Side-chain preferences of a minibinder against a bacterial TNT domain-containing protein

The target is a bacterial TNT domain-containing protein, or possibly one domain of it, with the sequence: MKLPVGTLVDRYGYPGGTFVSPVGTPYPMRALPPGSNQKPYTIYKVLKPIDNVAASKIMPWFGEIGLGIQYELPKSVKSYIEAEHLEEVKIGNVKN

The starting minibinder, which serves as the first reference, has the sequence: QINRYTVPIPLLEPGKTPEQIIAENRAKLLKVAKEYGLSKVVPKPDEPDIVNFVLMPEGDPDQ

Structure prediction before any mutation:
């Protein structure tokens, strides 16, 4: 599938990864390992269409509901930022 | 159109290497995949401490 211009996605973690979700996906629907919400939370906006994206459904796991949507990008978030396909909209930082 | 499932698995477990964690969880998830009518389980690193296992149908062009 293709992510069109203006799509908003988010991620708990660092831009070296290849997985993002639709912005605002409730945390229990992500079924991430405990403590994942201590990682940076960042929102990205699609500036140029991203091709060959694979969508998946998150399996119920870790006692969480899951069932959120996850997009696998062909390259890292960082690569798409450098290519101007993605732009950071909001950077979530861990407060000291 | 969504015919894949993803399971995020932590890679940090005392007494095990990341390779052991991947192999053990892949074996468990292959059994789970069959229950969902899926046949492939592919580990995809995402964070230094998380691997995403993608459960896929036969013939999925993940390549």
């Amino acid at each position: 599938m293709k992510l069109p211009v203006g799509t908003l996605v988010d991620r708990y973690g660092y831009p070296g990864g290849t997985f993002v979700s639709p912005v605002g996906t409730p945390y229990p629907m992500r079924a991430l390992p405990p403590g994942s919400n201590q990682k940076p939370y960042t929102i990205y906006k699609v500036l140029k269409p991203i091709d060959n994206v694979a969508a998946s459904k998150i399996m119920p796991w870790f006692g969480e509901i899951g069932l959120g949507i996850q997009y696998e990008l062909p390259k890292s978030v960082k690569s798409y930022i450098e290519a101007e396909h993605l732009e950071e909209v909001k950077i979530g930082n861990v407060k000291n | 159109q969504i015919n894949r499932y993803t399971v995020p698995i932590p890679l940090l477990e005392p007494g095990k290497t990341p390779e052991q964690i991947i192999a053990e969880n892949r074996a468990k998830l292959l059994k789970v995949a069959k229950e969902y009518g899926l046949s492939k389980v592919v580990p995809k690193p995402d964070e230094p401490d998380i691997v995403n296992f993608v459960l896929m149908p036969e013939g999925d062009p993940d390549q």

Every structure and binding effect described here is a computational prediction rather than a measurement.

The first variant combines I2R, in the binder's N-terminal loop, with T6R, in its first strand, and is predicted to reduce affinity. Binder Ile2 lies against target Ala55, Ser56, Lys57 and Ile69, whereas Arg2 finds no stable partner. Arg6 keeps the backbone pairing with target Lys57 and Met59 and reaches Phe19, Arg30, Ile58 and Gln70, but gives up threonine's hydrogen bond to Ser56. The lost hydrophobic packing may outweigh these gains, and neither swap is kept.

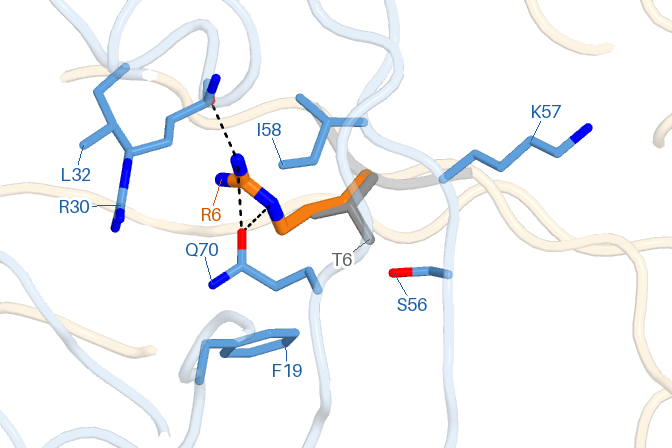
T6R is shown near target Phe19, Arg30, Ser56 and Gln70, with the old side chain in gray, the new one in orange and target residues in blue. The close-ups each come from a single predicted structure, whose polar contacts are dashed; some don't hold up in repeat predictions, and the text doesn't count them.

With Y5W in the first strand and N52Q in the third, predicted binding comes out stronger than for the reference. Trp5 retains tyrosine's contacts with target Lys57 and Met59 and adds Ile58 and Leu67. Gln52, a methylene longer than asparagine, stays against target Phe19 and gains a hydrogen bond to Gln70. Binder Thr6 now also bonds to that glutamine, and binder Lys28 meets target Trp61. Either swap could be responsible, and both pass into the new reference.

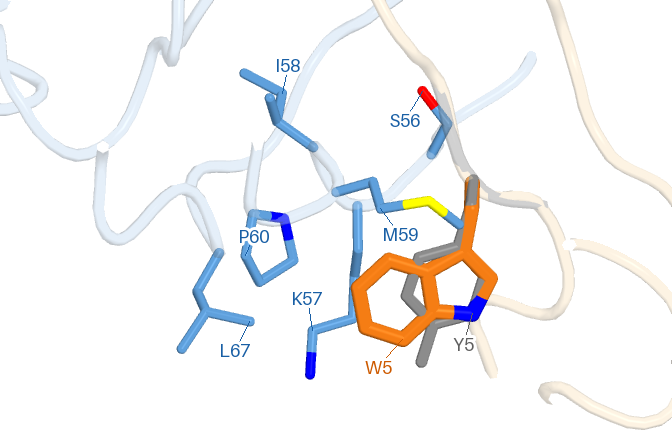
Y5W is shown beside target Lys57, Ile58, Met59 and Leu67.

Taken on its own, P10F in the first strand appears to disfavor binding in the model. Pro10 rests against target Pro33 and Phe62, but phenylalanine keeps only Pro33, and binder Lys28 parts from target Trp61. The compact, rigid proline ring probably fits these target loops better, and it is retained.

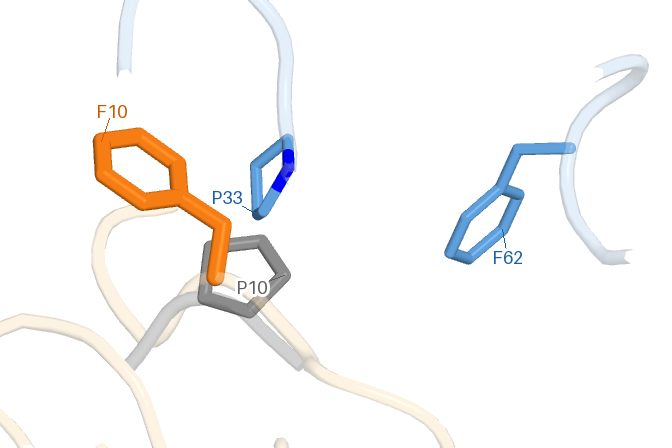
P10F is shown with target Pro33 and Phe62.

Pairing V7W in the first strand with V32I in the helix is computed to lower affinity. Trp7 touches the same target residues as valine, Met59 and Trp61, while Ile32 only grazes Met59. Binder Lys28 and Leu29 both lose target Trp61, which suggests that the added bulk holds the helix away from this hydrophobic patch. Both valines stay.

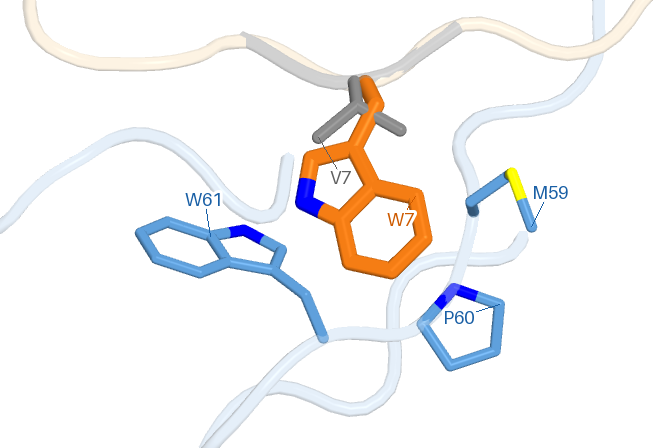
V7W is shown next to target Met59, Pro60 and Trp61.

With T6R and Q52E, in the first and third strands, modelled binding is far weaker than for the reference. Arg6 preserves the backbone pairing and the hydrogen bond to target Gln70, and also leans on Phe19. Glu52 remains on target Phe19 but no longer bonds to Gln70. Crowding charged groups into a site that held neutral ones may be costly, and the pair is dropped.

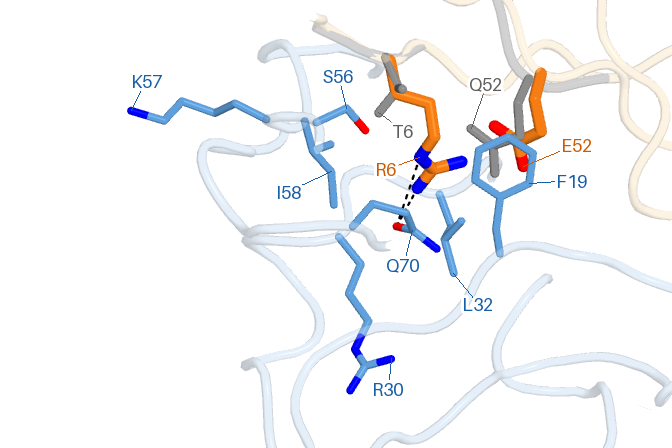
T6R and Q52E are shown around target Phe19, Ser56 and Gln70.

By itself, Q52M is predicted to disfavor binding. Methionine still covers target Phe19 but has no amide to offer Gln70. Since that hydrogen bond is the only contact lost, the polar tip of binder Gln52 seems to matter, and glutamine is kept.

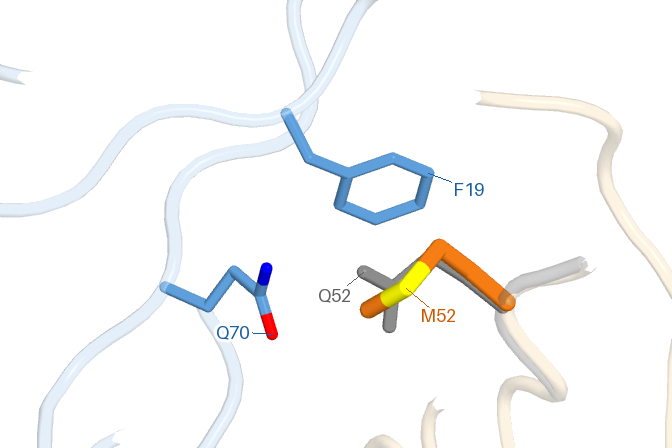
Q52M is shown with target Phe19 and Gln70.

The I9Q variant, in the first strand, is an affinity-neutral change in the model. Glutamine lies against target Trp61 as isoleucine does, perhaps through its methylene groups. Binder Ile2 loses target Ile69 and binder Pro8 loses target Pro33 without evident cost. The reference keeps Ile9.

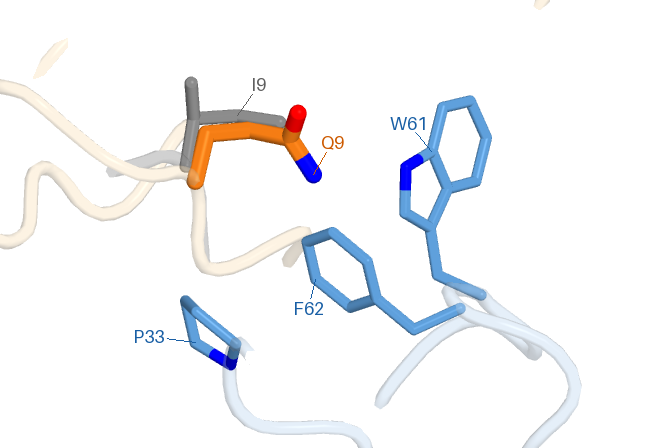
I9Q is shown near target Pro33, Trp61 and Phe62.

With V7I and I9A together in the first strand, predicted binding comes out weaker. Ile7 holds valine's contacts with target Met59 and Trp61, but Ala9 leaves Trp61 and only brushes Pro33. Binder Pro8 and Lys28 also lose contacts, although Thr6 settles against target Ser56. Poorer coverage of the target's tryptophan is a plausible cause, and neither swap is adopted.

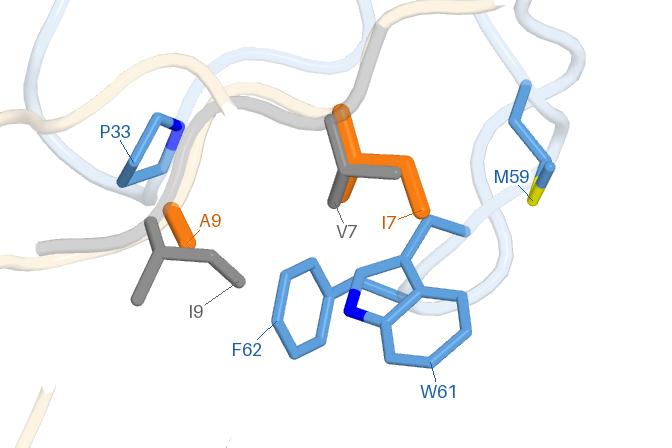
V7I and I9A are shown beside target Pro33, Met59, Trp61 and Phe62.

Taken together, E47S in a binder loop and I50V in the third strand appear neutral for predicted binding. Serine forfeits glutamate's salt bridges to target Arg11 and Lys39, along with its contacts to Gly13 and the Tyr14 backbone, and Val50 scarcely reaches target Pro33. The salt bridges may contribute little overall, as often happens where water competes for the charges. The reference is unchanged.

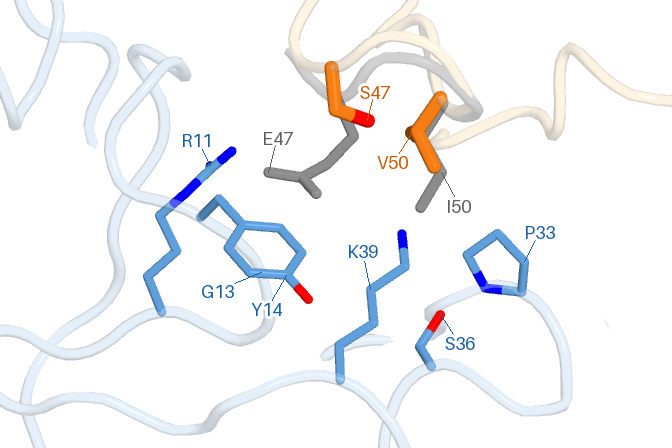
E47S and I50V are shown with target Arg11, Tyr14, Pro33 and Lys39.

The variant carrying W5Y and E47L is predicted to enhance affinity. Restoring Tyr5 gives up target Ile58 and Leu67 while keeping Lys57 and Met59. Leu47 trades the salt bridges for hydrogen bonds from its own backbone to target Arg11 and the backbone of Gly17. Nearby, the backbone of binder Pro45 bonds to target Thr18, and binder Pro48 meets target Tyr14. A better-seated loop may outweigh the losses, which include binder Asp46's backbone bond to target Arg11 and the packing of binder Ile9 and Pro10 against target Trp61 and Phe62, respectively. Neither swap is tested alone, and both enter the reference.

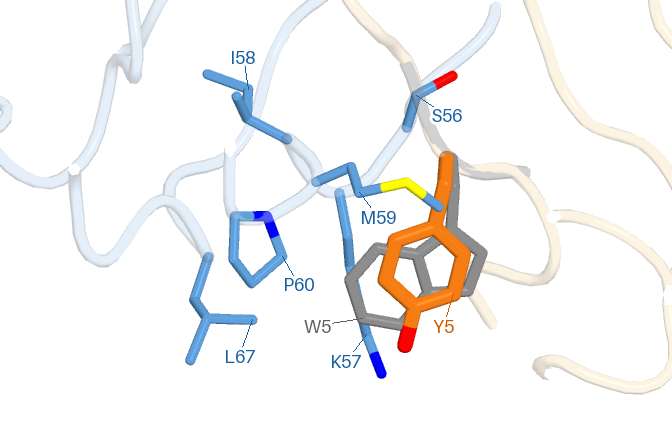
W5Y is shown against target Lys57, Ile58, Met59 and Leu67.

With L29I in the helix, computed binding is about equal to that of the reference. Either isomer contacts target Trp61, so the branching seems unimportant here, even though binder Lys28 loses that tryptophan and binder Ile2 loses target Lys57. Leu29 stays.

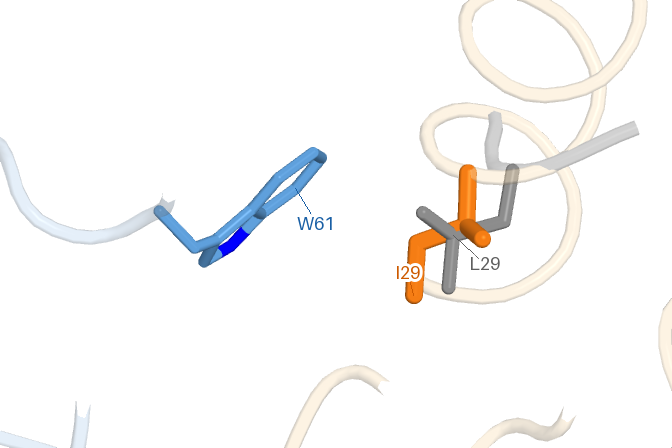
L29I is shown beside target Trp61.

On its own, T6N appears to weaken modelled binding. Asn6 maintains the backbone pairing and hydrogen-bonds to target Ser56 as well as Gln70, and binder Ile50 gains target Pro33. Binder Gln52, however, loses its bond to target Gln70, the same link that disappears with Q52M and in the Q52E variant. Threonine may leave more room for that bond, and it is retained.

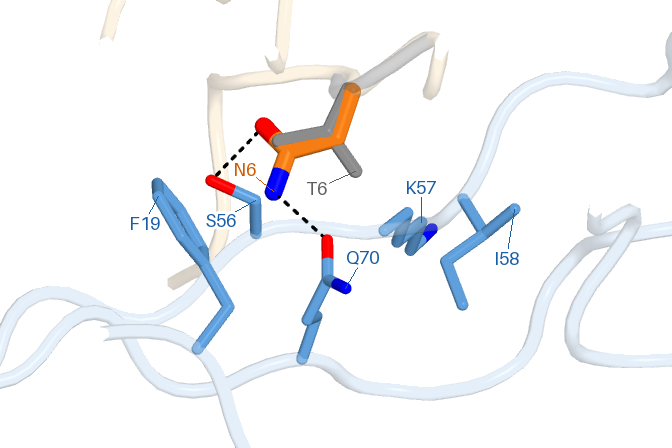
T6N is shown among target Phe19, Ser56, Lys57 and Gln70.

The I9E variant is predicted to reduce affinity sharply and is not kept. Ile9 only skims target Trp61 and Phe62 in this reference, and the variant cannot be placed reliably on the target, so contacts offer no explanation. Because the similarly sized glutamine is tolerated in an earlier reference, a negative charge beside these aromatic rings is the likely difficulty.

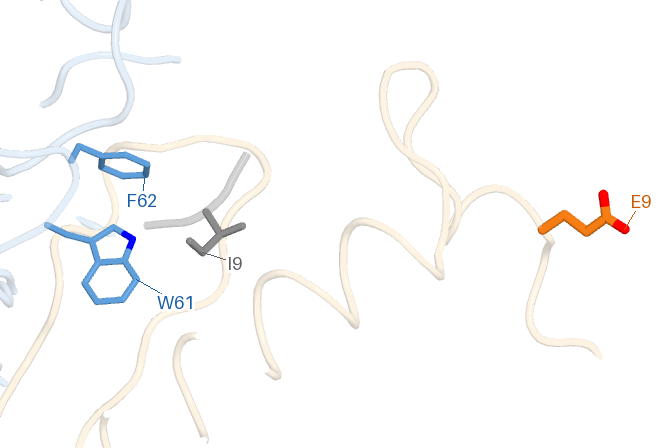
I9E is laid onto the reference's pose near target Trp61 and Phe62.

With P8A in the first strand, binding is predicted to be stronger than for the reference. Proline presses against target Leu32 and Pro33, whereas alanine makes only glancing contact with these and Phe62, and binder Ile50 now rests on target Pro33. The contacts do not fully explain the gain. A smaller residue with a free backbone amide may let the strand sit more comfortably. Ala8 is carried forward.

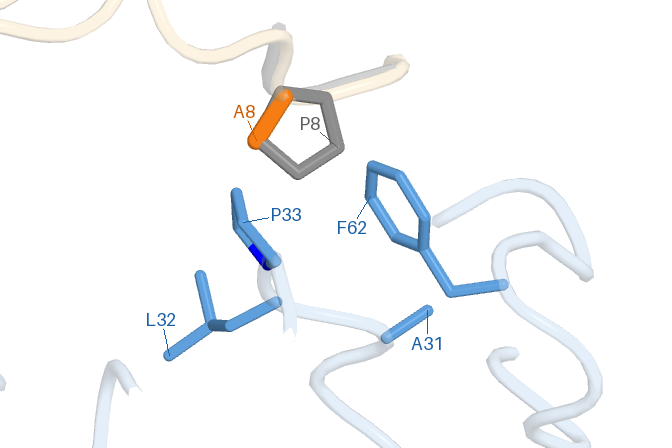
P8A is shown with target Ala31, Leu32, Pro33 and Phe62.

In combination, A8V and I9Q appear strongly to disfavor binding in the model. Val8 regains target Leu32 and Pro33, and Gln9 meets target Phe62, but binder Val32 loses target Trp61 and binder Pro45 loses its bond to target Thr18. The earlier neutrality of I9Q hints that the branched valine displaces the binder, although the reference has since changed. Both swaps are discarded.

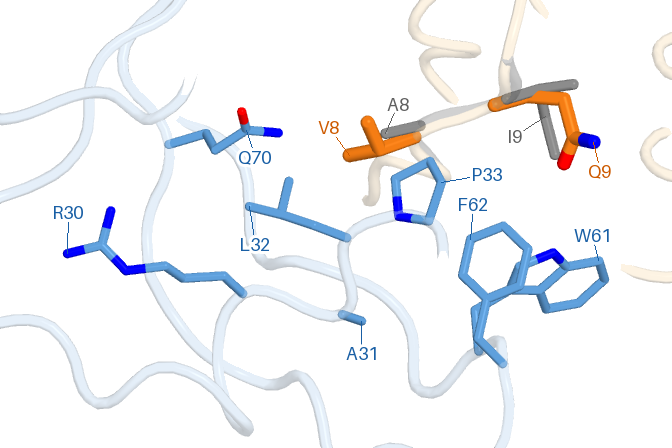
A8V and I9Q are shown near target Leu32, Pro33, Trp61 and Phe62.

Combining Y5H in the first strand with L55Y in the third gives a large predicted loss of affinity. In the reference, Tyr5 lies across target Lys57 and Met59, while binder Leu55 hardly reaches that methionine. The variant has no dependable bound structure, so a smaller, more polar ring at position 5 and extra bulk at 55 remain only possible causes. The reference stands.

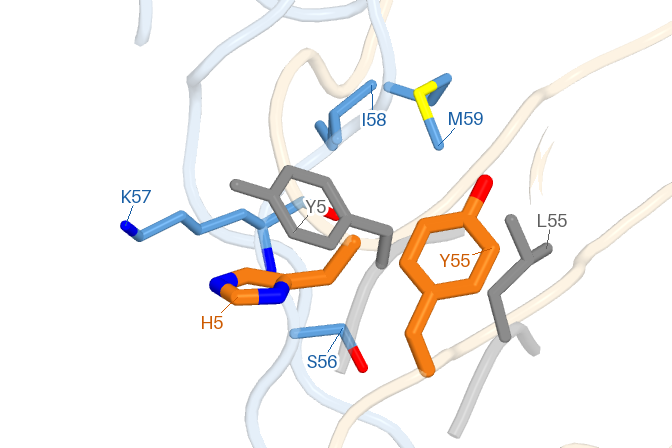
Y5H and L55Y are laid onto the reference's pose beside target Lys57 and Met59.

With Y5E and V7I in the first strand, computed binding comes out far weaker. Binder Tyr5 and Val7 normally share target Met59 and extend to Lys57 and Trp61, respectively, but the variant's placement is too uncertain to assign contacts. Glutamate probably cannot replace the aromatic surface, even with a target lysine nearby. V7I also occurs in an earlier unfavorable pair and may contribute. Neither is kept.

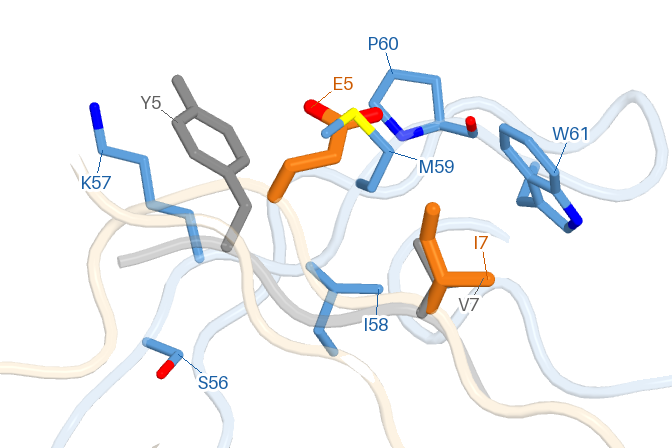
Y5E and V7I are laid onto the reference's pose near target Lys57, Met59 and Trp61.

Taken as a pair, the helix swaps K28R and Y36I are expected to disfavor binding. Arg28 contacts target Trp61 just as lysine does, but Ile36 barely reaches target Met59, which tyrosine covers, and binder Val32 loses that methionine too. Thinner packing around it is the likeliest cause, and the helix is left as it was.

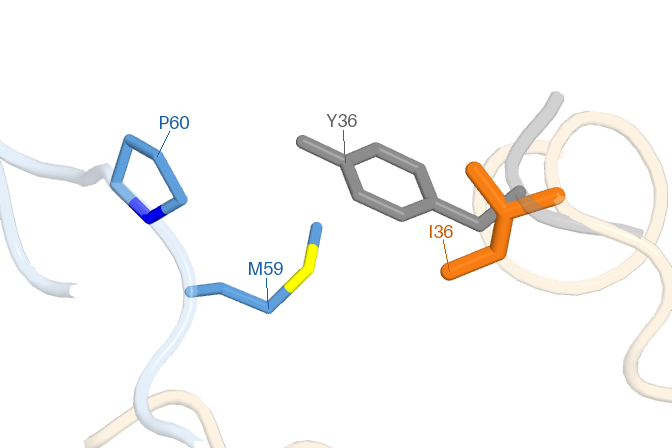
Y36I is shown next to target Met59 and Pro60.

The variant with T6F in the first strand and K44Q in the second is predicted to lower affinity greatly. Phe6 lies against target Phe19, Ser56 and Gln70 but lacks threonine's hydrogen bond to Gln70. Gln44 keeps target Phe19 while losing the salt bridge to Glu72. Binder Arg4 also loses its backbone bond to target Lys57, and binder Ile2 leaves target Ile69. Missing polar links and a loosened strand could both contribute, and the swaps are not adopted.

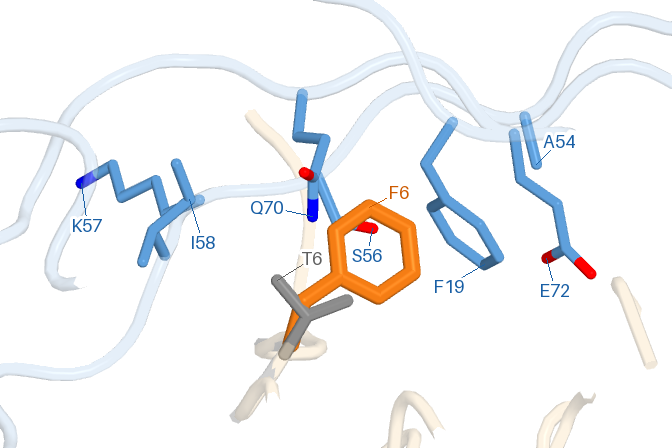
T6F is shown among target Phe19, Ser56, Gln70 and Glu72.

The best design overall differs from the start by P8A, E47L and N52Q, with position 5 back at tyrosine. Its interface is modelled with confidence, and it is predicted to bind far better than the starting design. Its sequence is: QINRYTVAIPLLEPGKTPEQIIAENRAKLLKVAKEYGLSKVVPKPDLPDIVQFVLMPEGDPDQ

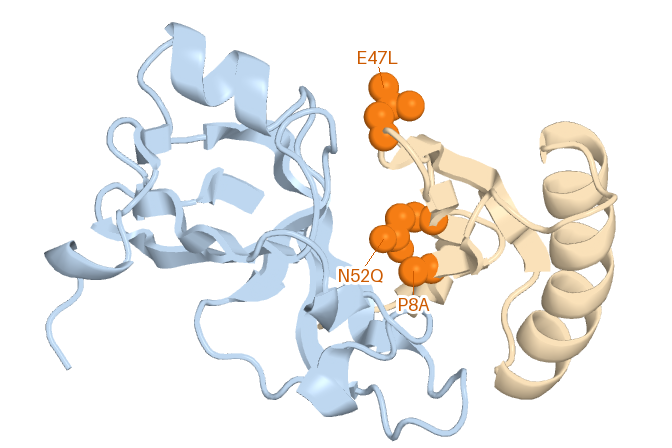
The final complex is shown with the target in pale blue, the binder in pale orange and the side chains of P8A, E47L and N52Q as orange spheres.

The predictions favor a binder whose first strand pairs, through the backbones of Arg4 and Thr6, with target Lys57 and Met59, preceded by a hydrophobic Ile2. Target Met59 and Trp61 are best covered by an aromatic residue at binder position 5, a compact Val7 and the helix face formed by Lys28, Leu29, Val32 and Tyr36, with isoleucine tolerated at 29. Near target Pro33 and Phe62, the preference is for a small residue at binder position 8, an uncharged one of moderate size at 9 and proline at 10.

Target Gln70 appears best served by neutral hydrogen-bonding partners, binder Thr6 and Gln52. Binder Lys44, Asp46 and Asp49 supply complementary charges to target Glu72, Arg11 and Lys39, although none is tested alone, while position 47 can be leucine and engage the target through its backbone. The predictions argue against a negative charge at binder position 9, phenylalanine at 10 and any loss of the bond from Gln52 to target Gln70. Less directly, through paired swaps, they also discourage added bulk at positions 6 to 8 and the removal of the large aromatic side chains at 5 and 36.